# Side-chain changes in a minibinder for methylated-DNA--protein-cysteine methyltransferase

An exposed phenylalanine marked this site on methylated-DNA--protein-cysteine methyltransferase, a DNA repair protein. Beside it lay a helical surface of alanines and glycine, bordered by lysines and an arginine.

Target sequence: MSKRPYIYYSEMNSPIGILTIGSSSLGICFIYFGSIKRTCSNIETWLKKRFVNAELVEDGEKLATAIQQLDEYFKGERTDFDLPLDLIGTKFQTLVWNKVKDVAYGTTKSYKQIAAEIGSPKAVRAIGGANNQNPIPIIIPCHRVIGSNGSMVGYGGGLDKKEFLLRHEGAIQKIS

Starting minibinder, 64 residues: MTTIIMYYDDPGDVDVQAYDVAFELDVPDDDYDGPPEYNPDTDSASFYFTYQGQDYELLFFRRQ

Folding the sequences together gives this model.
Amino acid sequence: MSKRPYIYYSEMNSPIGILTIGSSSLGICFIYFGSIKRTCSNIETWLKKRFVNAELVEDGEKLATAIQQLDEYFKGERTDFDLPLDLIGTKFQTLVWNKVKDVAYGTTKSYKQIAAEIGSPKAVRAIGGANNQNPIPIIIPCHRVIGSNGSMVGYGGGLDKKEFLLRHEGAIQKIS
Amino acid sequence: MTTIIMYYDDPGDVDVQAYDVAFELDVPDDDYDGPPEYNPDTDSASFYFTYQGQDYELLFFRRQ
């Protein structure tokens, strides 16, 4: 009988609402905007695409370090994360997410800049798609990638959360 | 030219699916076109690339 992998989760409060954070034995694998009650169906669908018969188990101790670092980030005490990640995606997706991970706190890059850095300047639209598919927002800072004219387009959690995170980091000033 | 039929559920995923194929096959950047191009006459999208000297089209249709 094959052993089911465990996916551990816990919730935390934040200035952008409740976050549900999940981890495999290898590291953080998702953050969803919302409580487990609101996000459970989406998380189950996401797990079925990536794991065979994964079991979702509440475990605050397993997520304690991630929650502590996220809390420090929202308090303005942390600018970088030191957490193991279990980043699951295609070759293209993971290439994009790893480049996004390198965008420094308090700065932005355009989708066009990311495309050039990957060596695929034709892939701007696809990079936007992959950025919106980022399973670990905040820690992989997809909010720091914006349109080349400075416009804020596309964010899985909604544009108000993207604006909040950028303003929190000092990457943009208040937009009237 | 070889045409490969692809299906999608979410139209926002078509570009990512096309580049997933190109990157998995290590297609040189100069050997594929820009993003999939939608054809409203056929309600489909096409992505063209060359791999090992042969031309390919990924032809995307909406899953029923």

All structures and binding outcomes described here were computed, and none was measured.

The binder laid its first helix across the site, with V16, Y19 and F23 in the middle, while D13, D15 and D20 reached target Q133, R125 and T90, respectively. The following loop ran past target K91, K122 and R125. Each round mutated the parent, the best design up to that point, and was judged against it.

## Round 1: V16→T

Binder V16, on the first helix, rested against target G129, A130 and Q133. The V16→T variant's predicted grip was looser than the parent's, and it was set aside. No reliable pose emerged, but threonine is close to valine in shape, so the likely cost was a hydroxyl on a largely nonpolar patch.

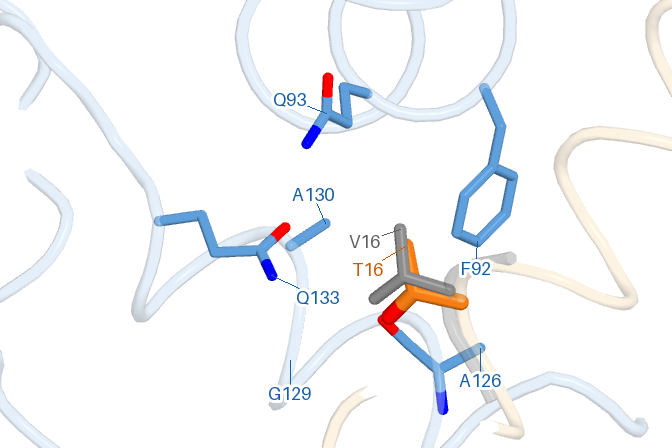
V16→T, with the old side chain in gray, the new one in orange, and target F92, Q93, A126, G129, A130 and Q133 in blue. Throughout, dashed lines are the polar contacts of just the one model drawn; the description keeps to bonds found in a majority of the models.

## Round 2: D33→A

D33, in the binder's loop, only grazed target K122. According to the prediction, D33→A made the binder worse at holding the target, so aspartate stayed. The variant could not be placed with confidence, and so faint an original contact did not explain the loss.

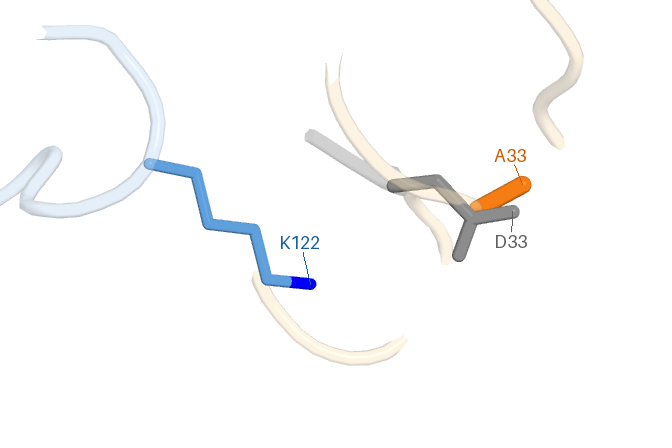
D33→A beside target K122.

## Round 3: Y19→L

Binder Y19 lay against target F92, A123 and A126 and hydrogen-bonded to the backbone of K122. From what the model said, Y19→L likely diminished binding greatly, and the parent was kept. There was no dependable pose to inspect. Leucine has neither the broad ring nor the hydroxyl, and probably could not span the same surface.

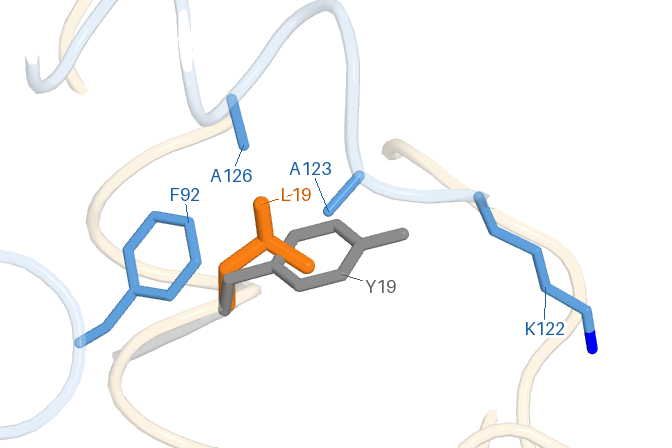
Y19→L, laid onto the parent's pose, with target F92, K122, A123 and A126.

## Round 4: V16→E and D29→E

Two glutamates went in together, replacing binder V16, over target G129, A130 and Q133, and binder D29, whose backbone hydrogen-bonded to target K122. The modelled grip was far looser than before, and neither mutation was kept. The pose was uncertain. I suspected the charge on valine's nonpolar patch, but the pair could not be separated.

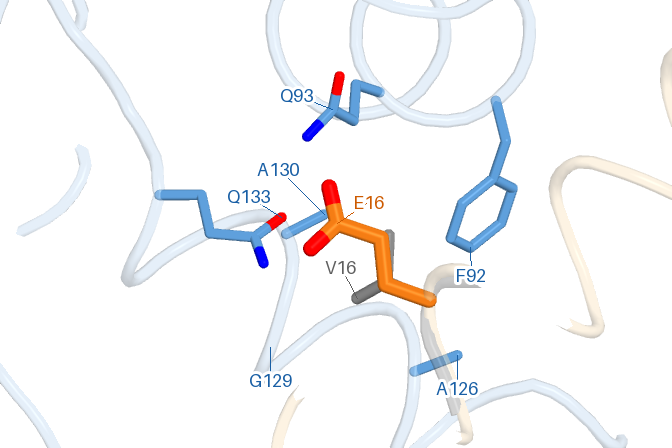
V16→E, laid onto the parent's pose, with target F92, Q93, A126, G129, A130 and Q133.

## Round 5: D15→E

Binder D15 formed a salt bridge with target R125 and leaned on both that arginine and A126. D15→E was predicted to make the binder much worse at holding the target, and was dropped. No convincing complex came out. Since the charge was unchanged, the extra methylene probably put the carboxylate out of register with the arginine.

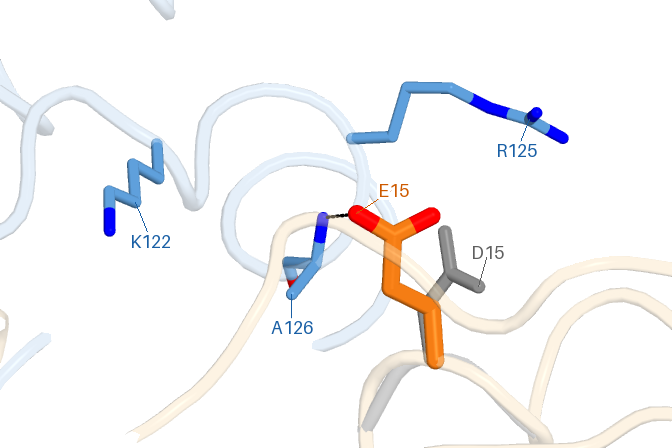
D15→E near target K122, R125 and A126.

## Round 6: P35→D

P35, in the binder's loop, sat against target R125. The model indicated that P35→D likely enhanced binding, and this variant became the parent. The aspartate still lay against R125, adding a salt bridge to its side chain and a hydrogen bond to its backbone. An acid suits an arginine, although releasing the loop from proline's fixed geometry could also have accounted for the gain.

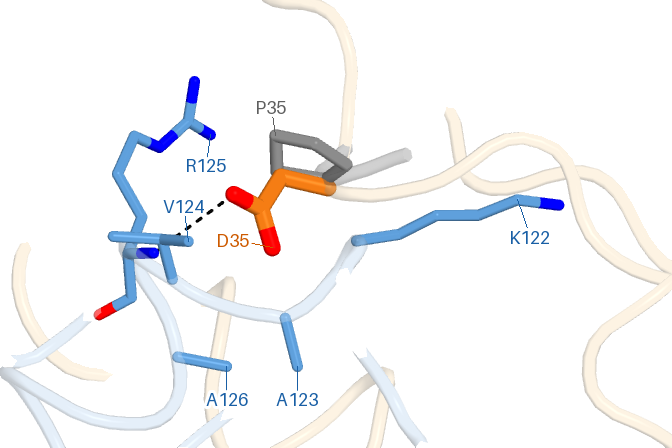
P35→D alongside target K122, A123, V124, R125 and A126.

## Round 7: D30→L

Binder D30 made only glancing contact with target K122. With D30→L, the computed grip was about as tight as before, so the parent stood. Leucine scarcely reached K122 either, but nearby contacts shifted. Binder F23 met target K91, and binder P28 and D29 met S120, while the loop lost backbone hydrogen bonds to K122 and some packing on R125. These exchanges may have roughly cancelled.

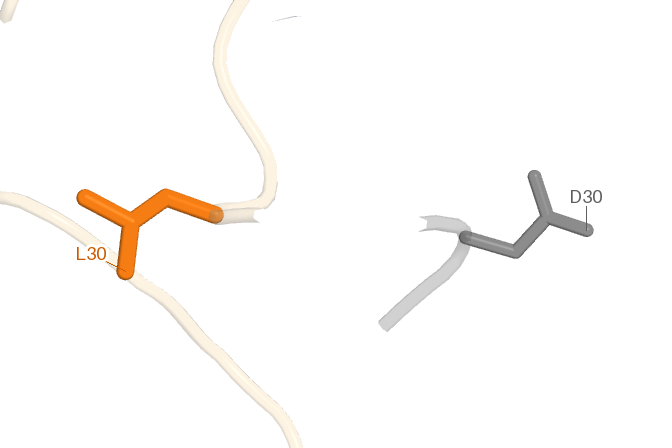
D30→L, with the parent laid onto the new pose and no target residue near enough to draw.

## Round 8: D20→V

D20, on the binder's first helix, touched target T90 and hydrogen-bonded to it. According to the prediction, D20→V left the binder far worse at holding the target, and it was discarded. The model settled on no trustworthy pose. Valine's side chain cannot accept a hydrogen bond, and its branched shape may have fitted poorly where a short polar group had been.

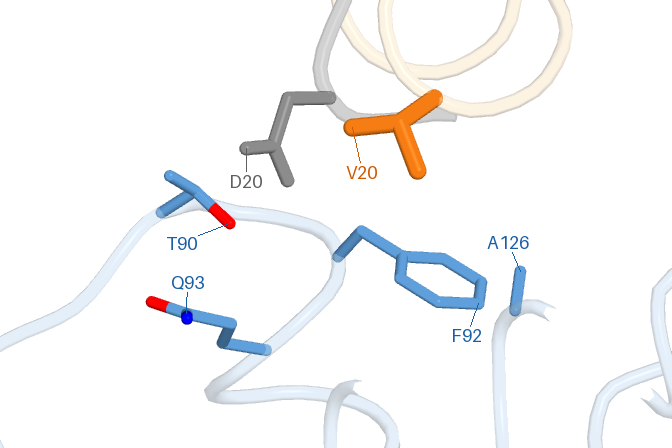
D20→V with target T90, F92, Q93 and A126.

## Round 9: D35→A

Binder D35 engaged target R125 through packing, a salt bridge and a hydrogen bond to the arginine's backbone. From what the model said, D35→A likely enhanced binding, and it was carried forward. Alanine only brushed R125, so the contacts did not explain the gain. Since both aspartate and alanine outranked proline, the earlier benefit may have owed more to backbone freedom than to charge.

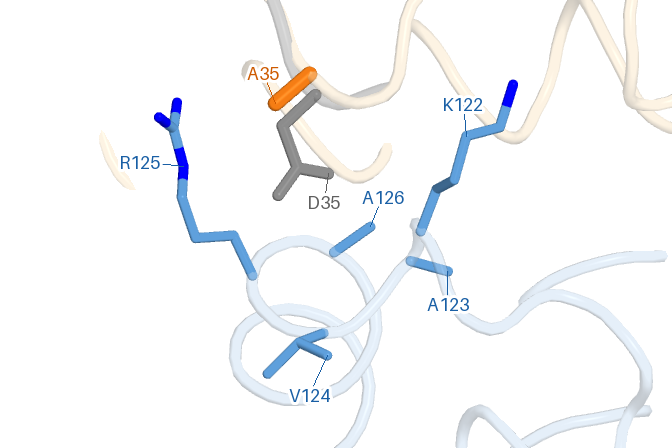
D35→A alongside target K122, A123, V124, R125 and A126.

## Round 10: Y32→I

In this parent, binder Y32 held target K122 through a hydrogen bond from its own backbone. The Y32→I variant's predicted grip was tighter, making it the new parent. Isoleucine preserved that bond, and binder D29 now settled against target S120, P121 and K122. Removing the bulky ring plausibly let the two loops fit more closely.

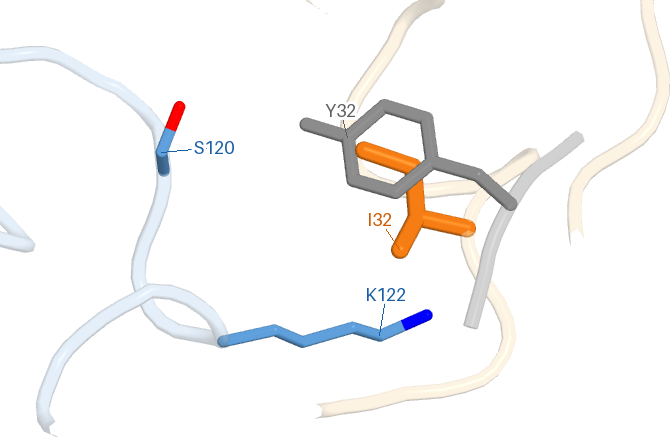
Y32→I near target S120 and K122.

## Round 11: A35→D and Q54→E

Binder A35 by now rested on target R125, while Q54, on the binder's fourth strand, had no lasting contact with the target. Together, A35→D and Q54→E made the binder better at holding the target in the prediction, and both entered the parent. D35 recovered its salt bridge to R125, binder D29 gained a hydrogen bond to the backbone of target K122, and E54 found no steady partner. Extra negative charge may have suited this basic site, but neither mutation could be credited alone, particularly as alanine had earlier beaten aspartate.

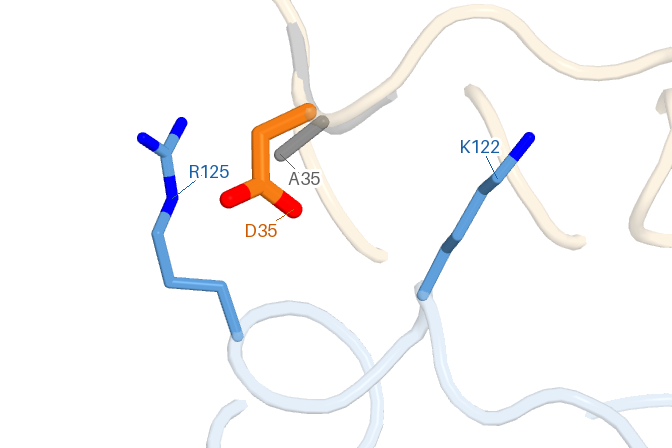
A35→D with target K122 and R125.

## Round 12: D20→E

This mutation lengthened binder D20, which lay against target T90 and hydrogen-bonded to it. The model suggested that D20→E likely diminished binding sharply, so aspartate remained. Glutamate kept the T90 contacts, and both it and binder V16 picked up target F92, which left the loss unexplained by contacts. Taken with D20→V, the result suggested that aspartate's short reach mattered as well as its polarity.

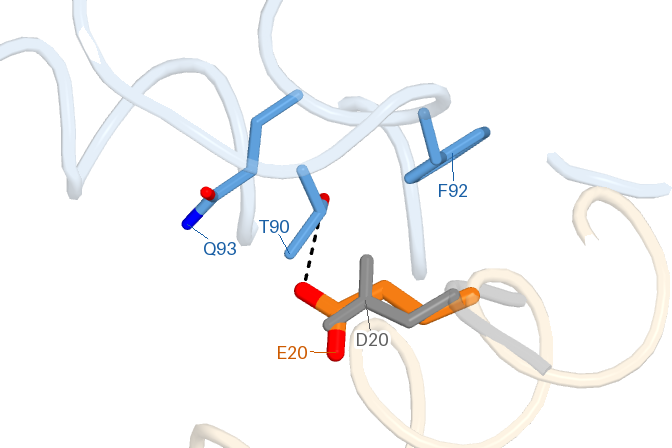
D20→E beside target T90, F92 and Q93.

## Round 13: D29→W

Binder D29 nestled against target S120, P121 and K122, hydrogen-bonding to the lysine through its own backbone and also to the lysine's backbone. The D29→W variant's modelled grip was much looser, and it was not kept. Tryptophan lay on target I118, S120 and A123 without those bonds. Binder F23 lost S120 and traded its hydrogen bond to K91 for packing. The large ring seemed to disturb both the loop and the neighbouring helix.

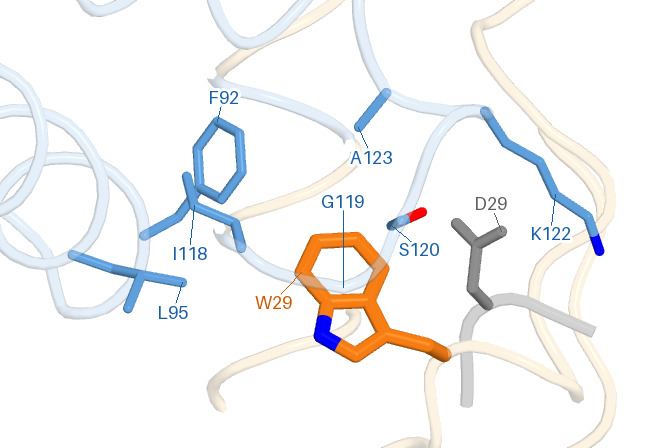
D29→W among target F92, L95, I118, G119, S120, K122 and A123.

## Round 14: V16→T and D20→E

Binder V16 now contacted target Q93, G129, A130 and Q133, and binder D20 still held T90. According to the prediction, V16→T with D20→E made the binder far worse at holding the target, leaving the parent unchanged. T16 touched target A126, G129 and A130 but neither glutamine. E20 kept T90 and added F92, while binder D29 lost its bond to the K122 backbone. Each mutation had been unfavourable alone, and evidently neither rescued the other.

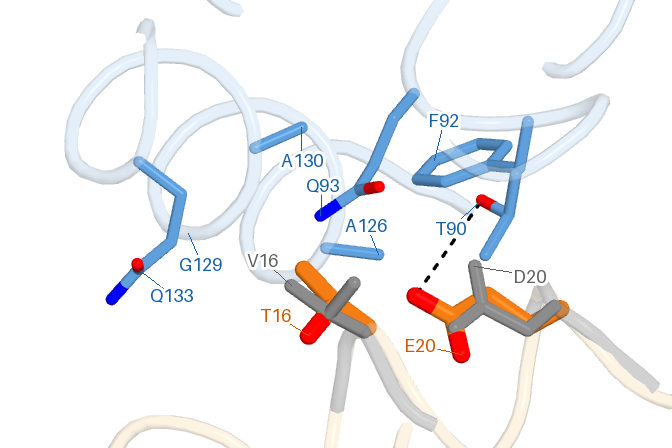
V16→T and D20→E with target T90, F92, Q93, A126, G129, A130 and Q133.

## Round 15: F23→I and D26→W

Binder F23 covered target F92, L95, I118 and S120, and its backbone hydrogen-bonded to K91, the lysine with which binder D26 formed a salt bridge. In the model, F23→I with D26→W likely weakened binding severely, and both were dropped. Isoleucine reached only K91 and F92, tryptophan hardly met K91, and binder V16 lost Q133. New hydrogen bonds from binder Y19 and D20 to the target backbone apparently did not compensate. Either the reduced packing or the missing salt bridge could have been responsible.

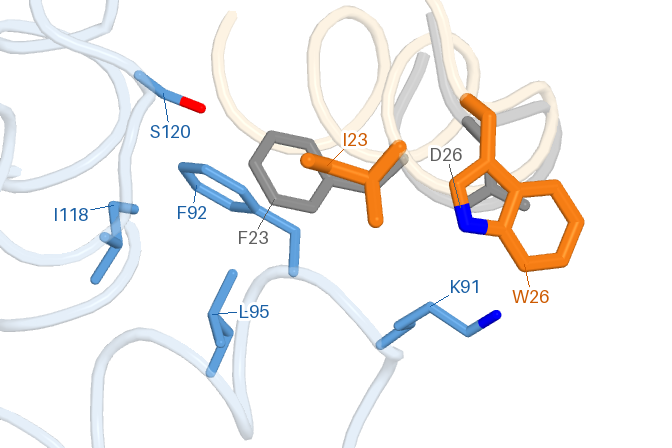
F23→I and D26→W with target K91, F92, L95, I118 and S120.

## Round 16: D29→Y

Tyrosine replaced binder D29, which fitted against target S120, P121 and K122 and was hydrogen-bonded to that lysine. The computed grip was far looser than before, and the parent stayed. Y29 kept S120 and P121 but lost K122, and binder F23 lost S120 and its bond to K91. The resemblance to tryptophan suggested that this position suited a small polar residue better than an aromatic one.

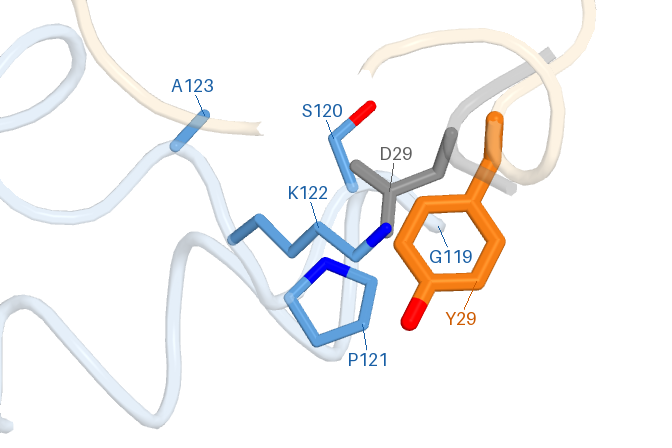
D29→Y against target G119, S120, P121, K122 and A123.

## Round 17: D35→P and P36→R

Both binder residues addressed target R125, D35 by packing and a salt bridge, and P36 through a backbone hydrogen bond. D35→P with P36→R was predicted to make the binder much worse at holding the target, and neither was retained. No pose was secure enough to read. Proline had already ranked poorly at position 35, and a new arginine might have repelled R125, though their shares were unknown.

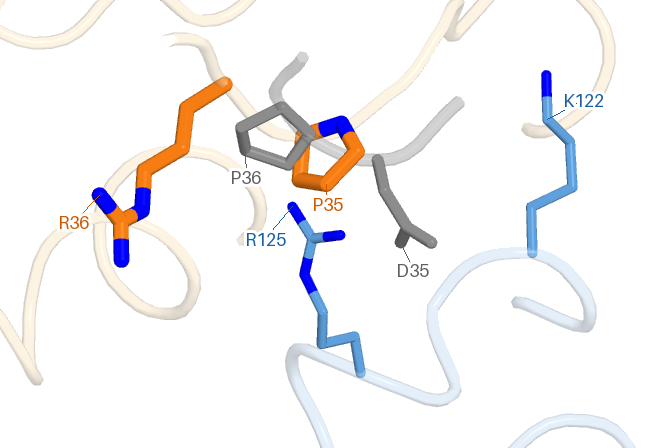
D35→P and P36→R near target K122 and R125.

## Round 18: V16→S and D35→G

Binder V16 packed against target Q93, G129, A130 and Q133, while binder D35 paired with R125. From what the model said, V16→S with D35→G likely diminished binding greatly, and the parent was kept. Serine touched only G129, and glycine barely reached R125. Binder D29 lost P121 and its bond to the K122 backbone, although binder E24 gained one to the backbone of K91. Alanine had done well at position 35 without a salt bridge, so I leaned toward lost valine packing as the cause, but glycine could also have slackened the loop.

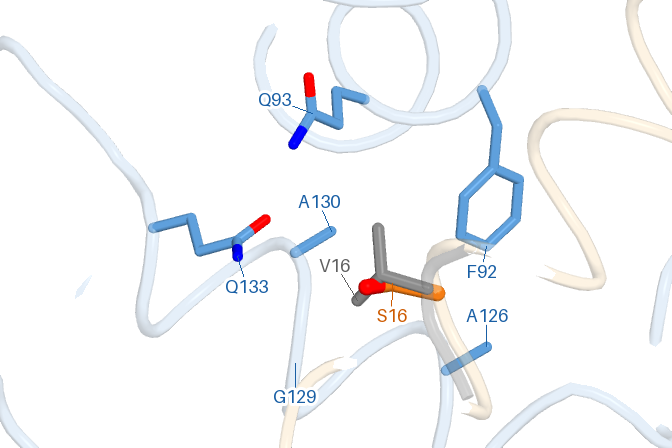
V16→S with target F92, Q93, A126, G129, A130 and Q133.

## The resulting design and the target's preferences

The best design overall came from round 11: MTTIIMYYDDPGDVDVQAYDVAFELDVPDDDIDGDPEYNPDTDSASFYFTYQGEDYELLFFRRQ

It differed from the start by Y32→I, P35→D and Q54→E, and was predicted to bind far better, with a confidently modelled interface.

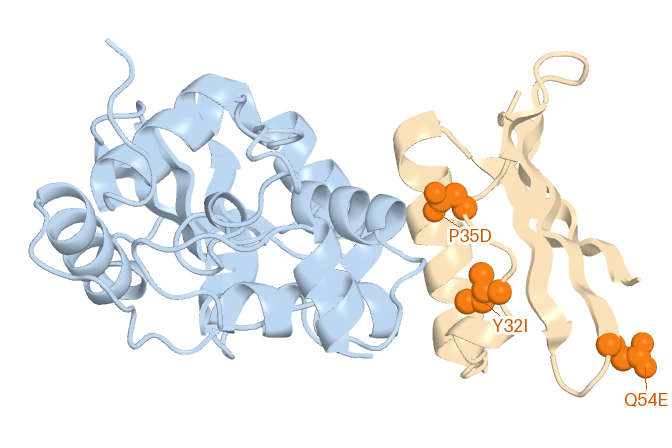
The whole final complex, with the target in pale blue, the binder in pale orange, and side chains that differ from the start as orange spheres.

The predictions favoured a helix with a nonpolar centre: valine at binder position 16 over target G129 and A130, and tyrosine at 19 against F92, A123 and A126. Phenylalanine at 23 covered target F92, L95 and I118, although it was changed only together with binder D26, the partner of K91. Around that centre they favoured short acids, with binder D15 at target R125, D20 at T90, and D29 along S120 to K122.

Elsewhere in the binder's loop, they preferred isoleucine to tyrosine at 32, aspartate to alanine at 33, and either alanine or aspartate to proline at 35. The changes to avoid, by the same predictions, were polar residues at 16, leucine at 19, valine at 20, aromatic rings at 29, and even the seemingly conservative step from aspartate to glutamate at 15 or 20.